# Refining a minibinder against an iron-only hydrogenase system regulator

The surface this binder covers is an exposed β-strand edge and the adjoining sheet face, where leucines and a valine form a hydrophobic patch bordered by charged residues. It belongs to an iron-only hydrogenase system regulator from an Armatimonadota bacterium, and the sequence may represent just one domain.

Target sequence: MGKRIVVGVHVKKREQEAPRIQQILTEFGTNIRTRLGLHPTEGEHATTGLILLEMVGPESRIEEMENKLRLIEGVTVNRMEFET

Starting minibinder, 94 residues: SSSGEVTYRLIAKPADKPDNVNVTLYRIEGGKETKLLEKEYNIKKSKPESPIDRIALRLATPLYPFIEAGYLVDYQPKKLDEDSVNTAAMLSLN

Co-folded model of the target and the binder:
């Protein structure tokens, strides 16, 4: 039985912070199996972004990625874990 | 972990008609995006006309509830296979 980890990243200013976020995601690219971006198309939340990341590899690497993302102003990071 | 790995990117966004979605599918290699397909589908009625149509529709279908909720979807699986479809379905049920 394995464990599947999904990391959620909410970004208040998506366009402003996208380069920094992409740089981190690229650095941890071997640990990211799947990336899903959900971006409101209109309304008061249109500047925001939500990224869901299906993670693989050592949890220490996953934690390192999460911590780097948390250093960005306006970014919130949470994790979901599923037993399989 | 080989160099030259190919990944994929599916952009799905609302269309004007109910149950329709605008889908663009890219292949990414070495940071370069090549458009494989750009097409509007009806999630309930469309029939795939090619293998690439089938994959695009199978990926977009589980993600459609996000489109209904007002999101543009930017989905980047590593491969265009059944695992990627199952992952999309898992993510949409959260």
């Amino acid at each position: 039985m394995g464990k599947r980890i999904v990391v959620g990243v909410h970004v208040k200013k998506r366009e402003q912070e996208a380069p920094r976020i992409q740089q981190i995601l690229t650095e941890f690219g071997t640990n990211i199996r799947t990336r899903l971006g959900l971006h409101p198309t209109e309304g008061e939340h249109a500047t925001t972004g939500l990224i869901l990341l299906e993670m693989v590899g050592p949890e220490s690497r996953i934690e390192e990625m999460e911590n780097k993302l948390r250093l960005i102003e306006g970014v919130t990071v949470n994790r979901m874990e599923f037993e399989t | 972990s080989s160099s030259g790995e190919v990944t994929y990117r599916l952009i799905a966004k609302p269309a004007d008609k109910p149950d329709n979605v605008n889908v663009t599918l890219y292949r990414i290699e070495g940071g370069k995006e090549t458009k494989l397909l750009e097409k509007e589908y009806n999630i309930k009625k469309s029939k795939p006309e090619s293998p690439i149509d089938r994959i695009a529709l199978r990926l977009a279908t589980p993600l459609y509830p996000f489109i209904e909720a007002g999101y543009l979807v930017d989905y980047q699986p590593k491969k265009l296979d059944e695992d990627s479809v199952n992952t999309a379905a898992m993510l949409s049920l959260n």

All structures here are modeled, so every effect on binding is a prediction rather than a measurement.

The binder's fourth strand and its flanking loops pair with the target backbone from R35 to T41, while its two helices lay side chains against the sheet. Each round makes one or more substitutions in the running best.

## Round 1: L72Y

With L72Y, in the binder's pairing strand, predicted binding is essentially unchanged. Tyrosine keeps the leucine's backbone hydrogen bond and packing with target H39 and also reaches target T41. The extra contact brings no clear benefit, so leucine stays.

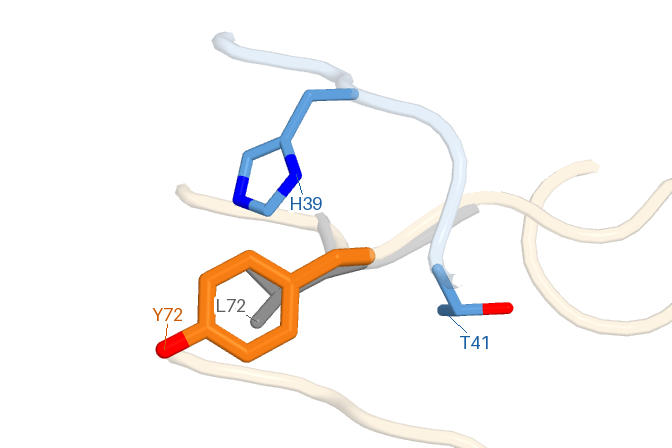
L72Y beside target H39 and T41, with the old side chain in gray, the new one in orange and target residues in blue. Dashes in these pictures mark polar contacts in a single prediction; some don't hold up in repeat predictions, and the text doesn't count them.

## Round 2: V73Y

V73Y, next along the strand, ranks far worse and is dropped. Valine rests against target L38, whereas the variant cannot be placed reliably. A compact, β-branched residue suits a strand, and an aromatic ring may simply be too large here.

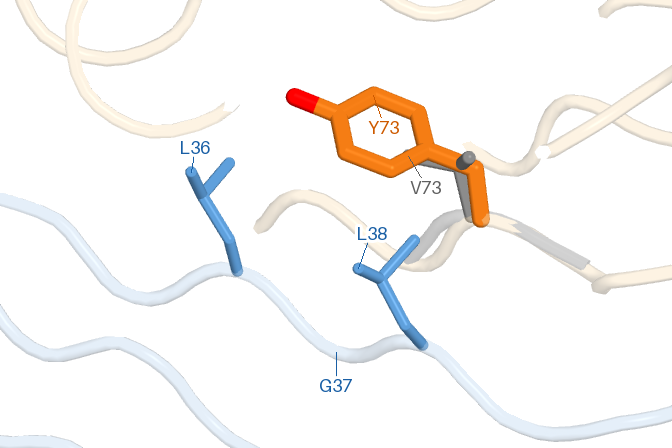
V73Y with target L36, G37 and L38.

## Round 3: D74N

The strand substitution D74N is expected to reduce affinity. Aspartate lies against target G37 and pairs with it through the backbone; with asparagine, the binding mode becomes uncertain. Since the side chains are similar in shape, the charge may matter, although no salt bridge accounts for this. D74 is retained.

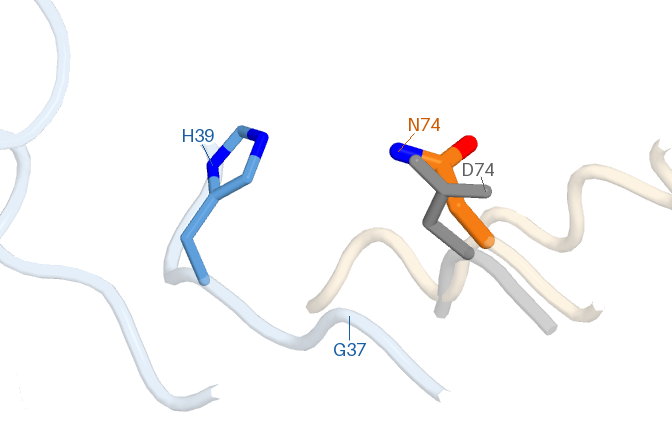
D74N near target G37 and H39.

## Round 4: Y71I + L72F

Together, Y71I + L72F underperform badly in silico, and neither is kept. Binder Y71 normally spreads over target L38, H39 and P40, while L72 pairs with that histidine. The variant has no dependable docking arrangement, and this round cannot separate losing one ring from adding another.

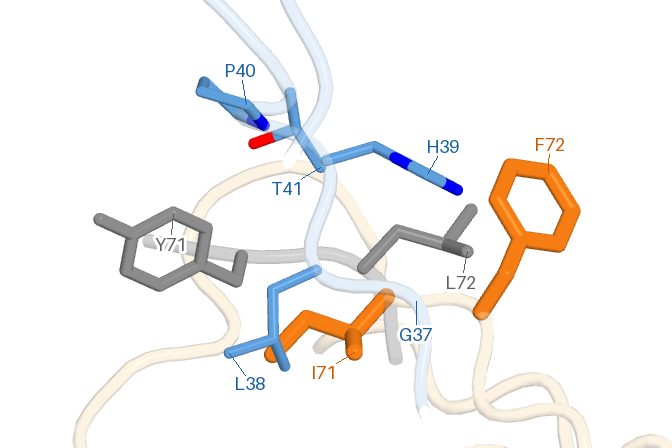
Y71I + L72F superimposed on the earlier design's pose, with target G37, L38, H39, P40 and T41.

## Round 5: M90Q

M90Q, in the binder's second helix, ranks about level with the running best. Methionine leans on target R4, which glutamine only grazes, and elsewhere binder K78 gains a hydrogen bond to the backbone of target G29. These changes may cancel, or both may be minor. Methionine remains.

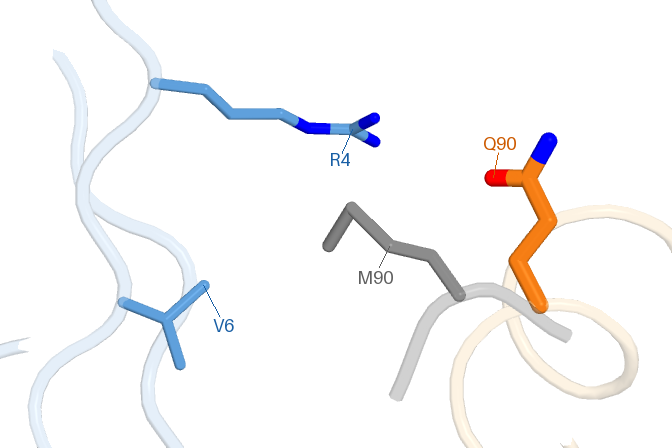
M90Q alongside target R4 and V6.

## Round 6: Y71I + L72E

The combination Y71I + L72E is predicted to bind worse and is set aside. The original strand residues cover target L38 through P40, but their replacements yield no trustworthy complex. Both substitutions remove nonpolar surface, so either could contribute.

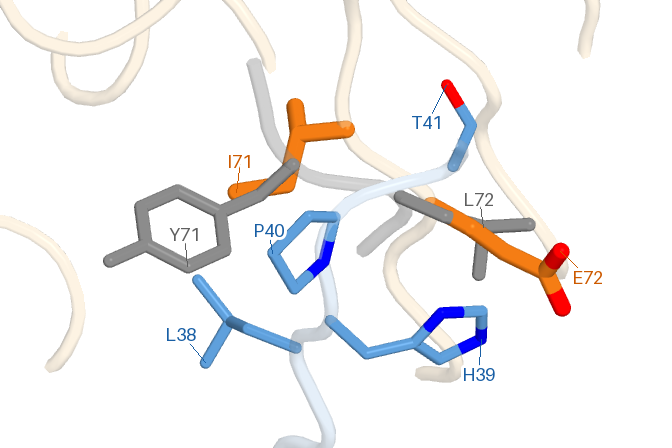
Y71I + L72E with target L38, H39, P40 and T41.

## Round 7: M90L

M90L leaves predicted binding about the same and is not adopted. Like glutamine, leucine gives up most of methionine's contact with target R4. That polar and hydrophobic replacements behave alike suggests this helix position contributes little.

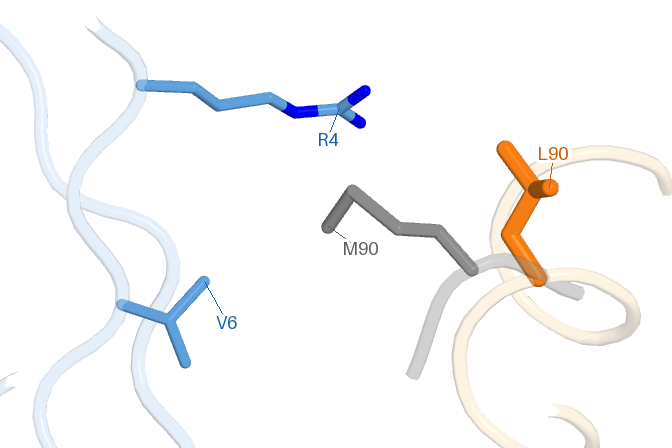
M90L alongside target R4 and V6.

## Round 8: T87R

T87R, also in the second helix, is expected to enhance affinity. Threonine touches target T34; the longer arginine lies along target R33 and forms a salt bridge with target E54. Binder M90 also gains contact with E54, and binder L91 with T34. The salt bridge and added packing presumably outweigh repulsion between the arginines. This becomes the running best.

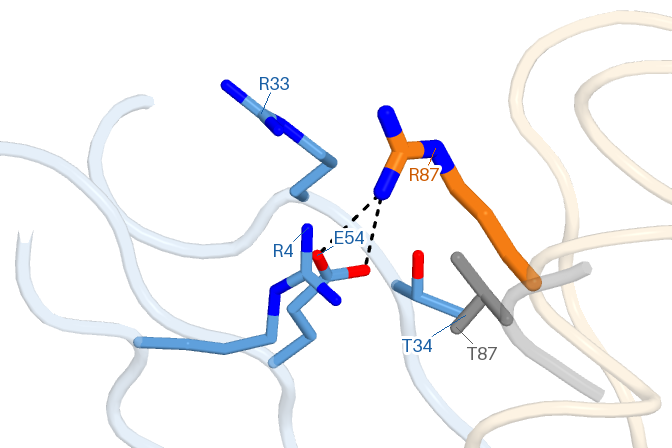
T87R among target R4, R33, T34 and E54.

## Round 9: Y75F + Q76Y

Predicted binding is improved by Y75F + Q76Y, where the pairing strand turns into a loop. Without its hydroxyl, binder residue 75 loses contact with target T34 but stays against target L36, a natural partner for phenylalanine. Binder Y76 preserves glutamine's backbone pairing and packing with target R35 and adds a hydrogen bond to it. Either substitution could be responsible, and both are carried forward.

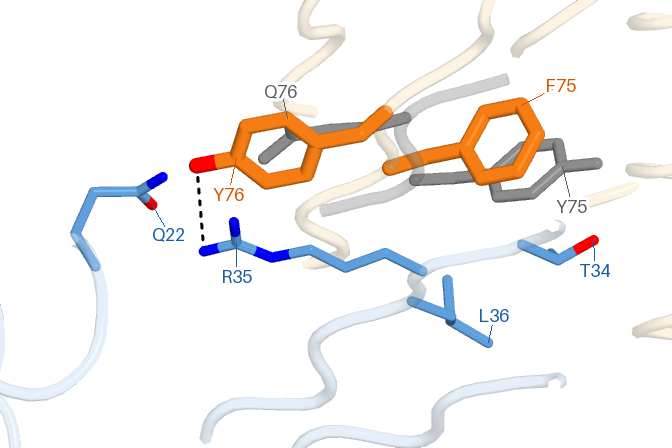
Y75F + Q76Y with target Q22, T34, R35 and L36.

## Round 10: G70E

G70E, in the loop entering the pairing strand, ranks far worse and is discarded. The glycine backbone hydrogen-bonds to target T41, but the glutamate variant finds no well-defined position. One possible cause is the negative charge introduced near target E42.

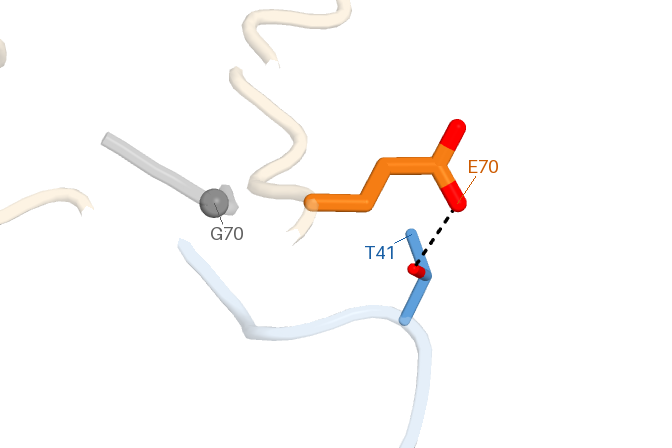
G70E next to target T41.

## Round 11: G70N

At the same position, G70N is predicted to bind better. Asparagine maintains the backbone bonds to target T41 while adding packing and a hydrogen bond with target E42. The loop evidently does not require glycine, and a neutral donor plausibly suits this acidic neighbor better than a carboxylate does. N70 joins the running best.

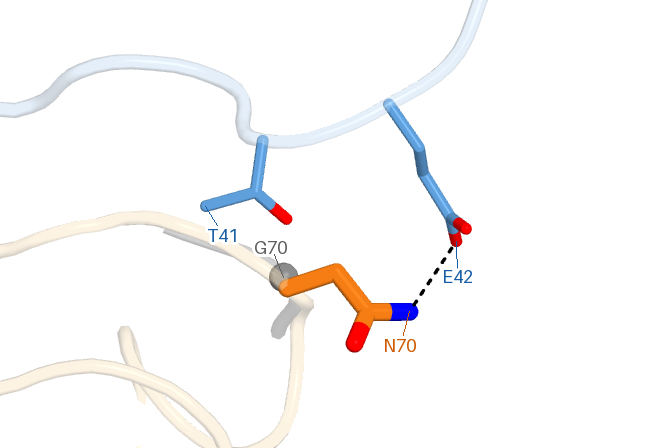
G70N next to target T41 and E42.

## Round 12: N94I

N94I, at the binder's C-terminus, is expected to reduce affinity sharply. Asparagine only brushes target M80 and F82, whereas isoleucine settles against M80. Farther away, binder L72 gains contact with target T41 and binder V73 with target L36, but binder F66 loses target L38 and binder D74 loses target G37. The terminal contact may come at the expense of the central interface. N94 stays.

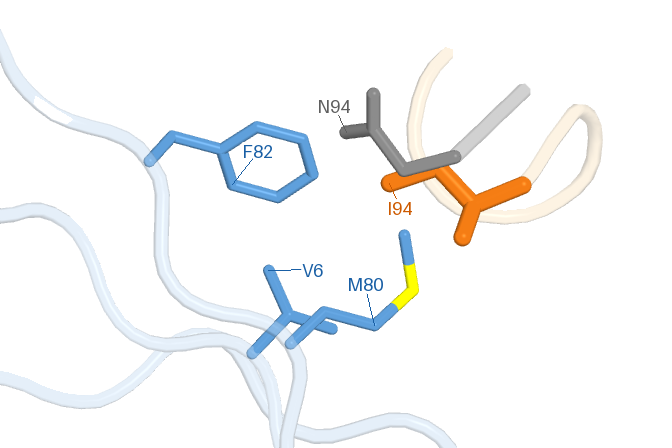
N94I with target V6, M80 and F82.

## Round 13: Y71I

On its own, Y71I ranks far worse and is rejected. Tyrosine's broad contact with target L38, H39 and P40 gives way to an unresolved binding mode. Isoleucine probably cannot span that stretch, which could also explain the earlier combinations containing it.

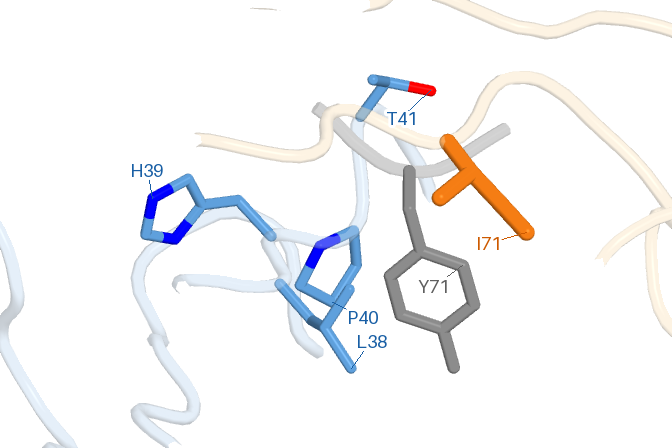
Y71I with target L38, H39, P40 and T41.

## Round 14: D74G

Predicted binding is greatly reduced by D74G, so aspartate stays. The modeled complex is too uncertain to show whether pairing with target G37 survives. Glycine may loosen the strand and, like asparagine, it removes the negative charge.

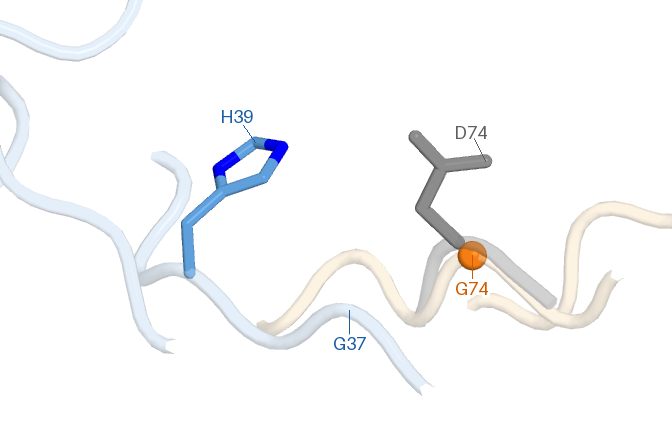
D74G near target G37 and H39.

## Round 15: N70A + K78L

The loop substitutions N70A + K78L underperform by a wide margin in silico. Alanine keeps the backbone bonds to target T41 but loses target E42. Lysine at this stage hydrogen-bonds to the backbone of target I32, whereas leucine finds no lasting partner. The binder shifts, breaking its R87 salt bridge with target E54 and pulling its L91 off target V6 and L52. Polar contacts at the strand's ends may hold it in place, but their separate roles are unresolved. Neither substitution is kept.

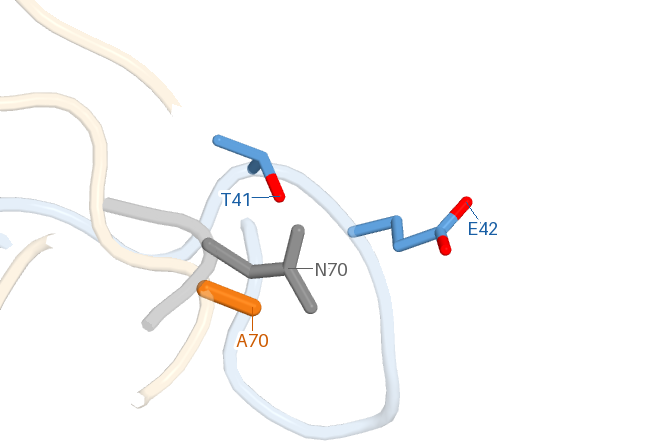
N70A next to target T41 and E42.

## Round 16: Y71F + K78Y

With Y71F + K78Y, the design is predicted to bind far worse, and the running best stands. The substitutions remove the hydroxyl from the ring covering target L38 through P40 and replace the lysine bonded to target I32. No reliable complex emerges, so the loss cannot be assigned to either.

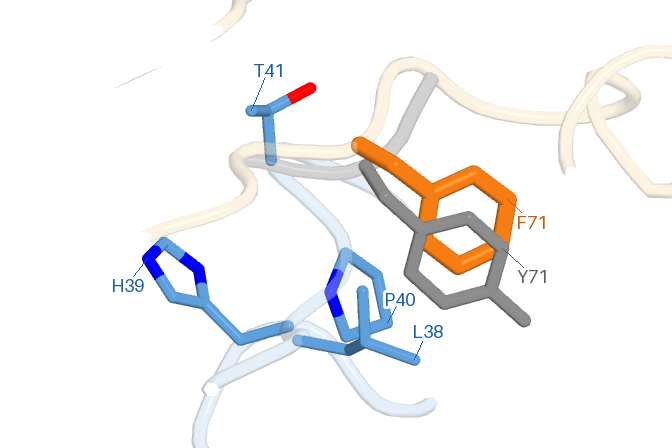
Y71F with target L38, H39, P40 and T41.

## Round 17: S92A

S92A, in the second helix, outperforms the running best in silico and is carried forward. Serine sits at the fringe of target L36 and L52; alanine keeps those light contacts and also skims target L38. So small a change in contacts explains little, but alanine favors helices and may suit these nonpolar surroundings better than a hydroxyl.

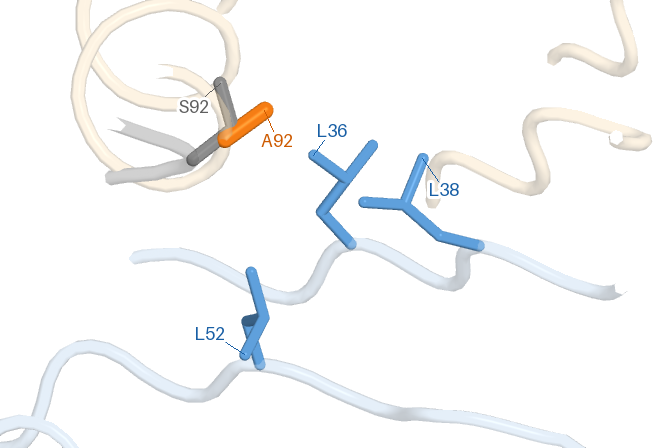
S92A facing target L36, L38 and L52.

## Round 18: L72F

L72F alone ranks far worse, and leucine is retained. Phenylalanine preserves the backbone bond and packing with target H39 and reaches target T41, while binder L91 gains contact with target L36. The contacts do not explain the loss, particularly as tyrosine is neutral here in the starting design.

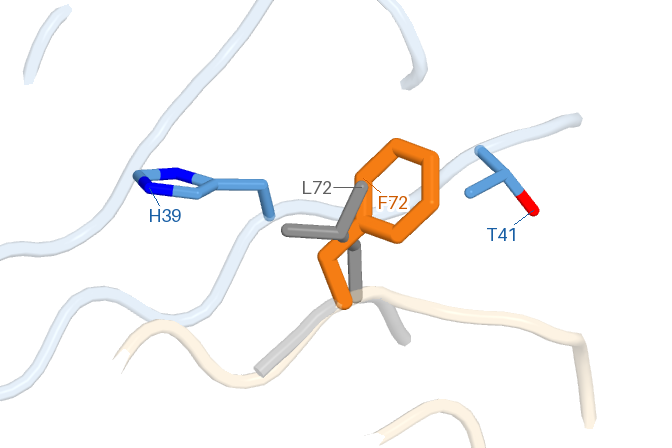
L72F beside target H39 and T41.

## The resulting design

The overall best is the round 17 design, carrying G70N + Y75F + Q76Y + T87R + S92A. It ranks far better than the start, and its interface is predicted with confidence.

Final sequence: SSSGEVTYRLIAKPADKPDNVNVTLYRIEGGKETKLLEKEYNIKKSKPESPIDRIALRLATPLYPFIEANYLVDFYPKKLDEDSVNRAAMLALN

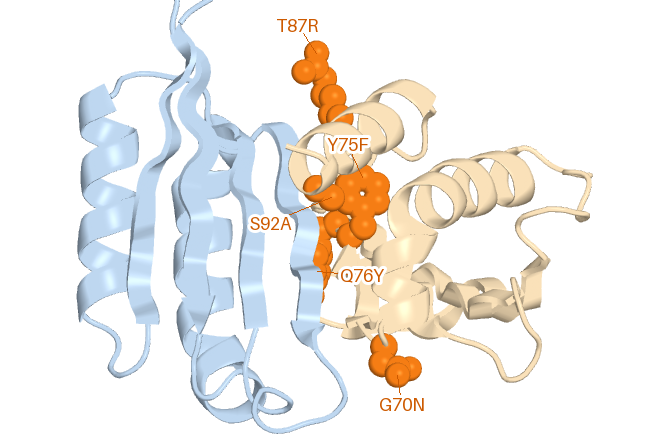
The final complex, with the target in pale blue, the binder in pale orange and side chains that differ from the start as orange spheres.

## What this target wants from a binder

The predictions favor a strand paired along the target's exposed edge, with binder positions 70, 72 and 74 bonded through the backbone to target T41, H39 and G37. Along that strand they prefer tyrosine at 71, leucine at 72, a compact valine at 73 and aspartate at 74. Hydrophobic binder residues cover the sheet: L63 and F75 meet target L36, F66 meets target L38, and L91 meets target V6 and L52. Nearby, alanine is preferred to serine at binder position 92, while position 90 is tolerant.

Around this core, the models favor binder R87 reaching target E54, binder K78 donating hydrogen bonds to the target backbone, a neutral amide at binder position 70, and binder Y76, tested only alongside F75, against target R35. The final model no longer shows N70 touching target E42 or Y76 hydrogen-bonding to R35, so those interactions are less certain than the preferences themselves.

On the binder, the predictions argue against glutamate at 70, isoleucine at 71 or 94, phenylalanine at 72, tyrosine at 73 and removing the carboxylate at 74. Replacing K78 also looks risky, though it is tested only in combinations.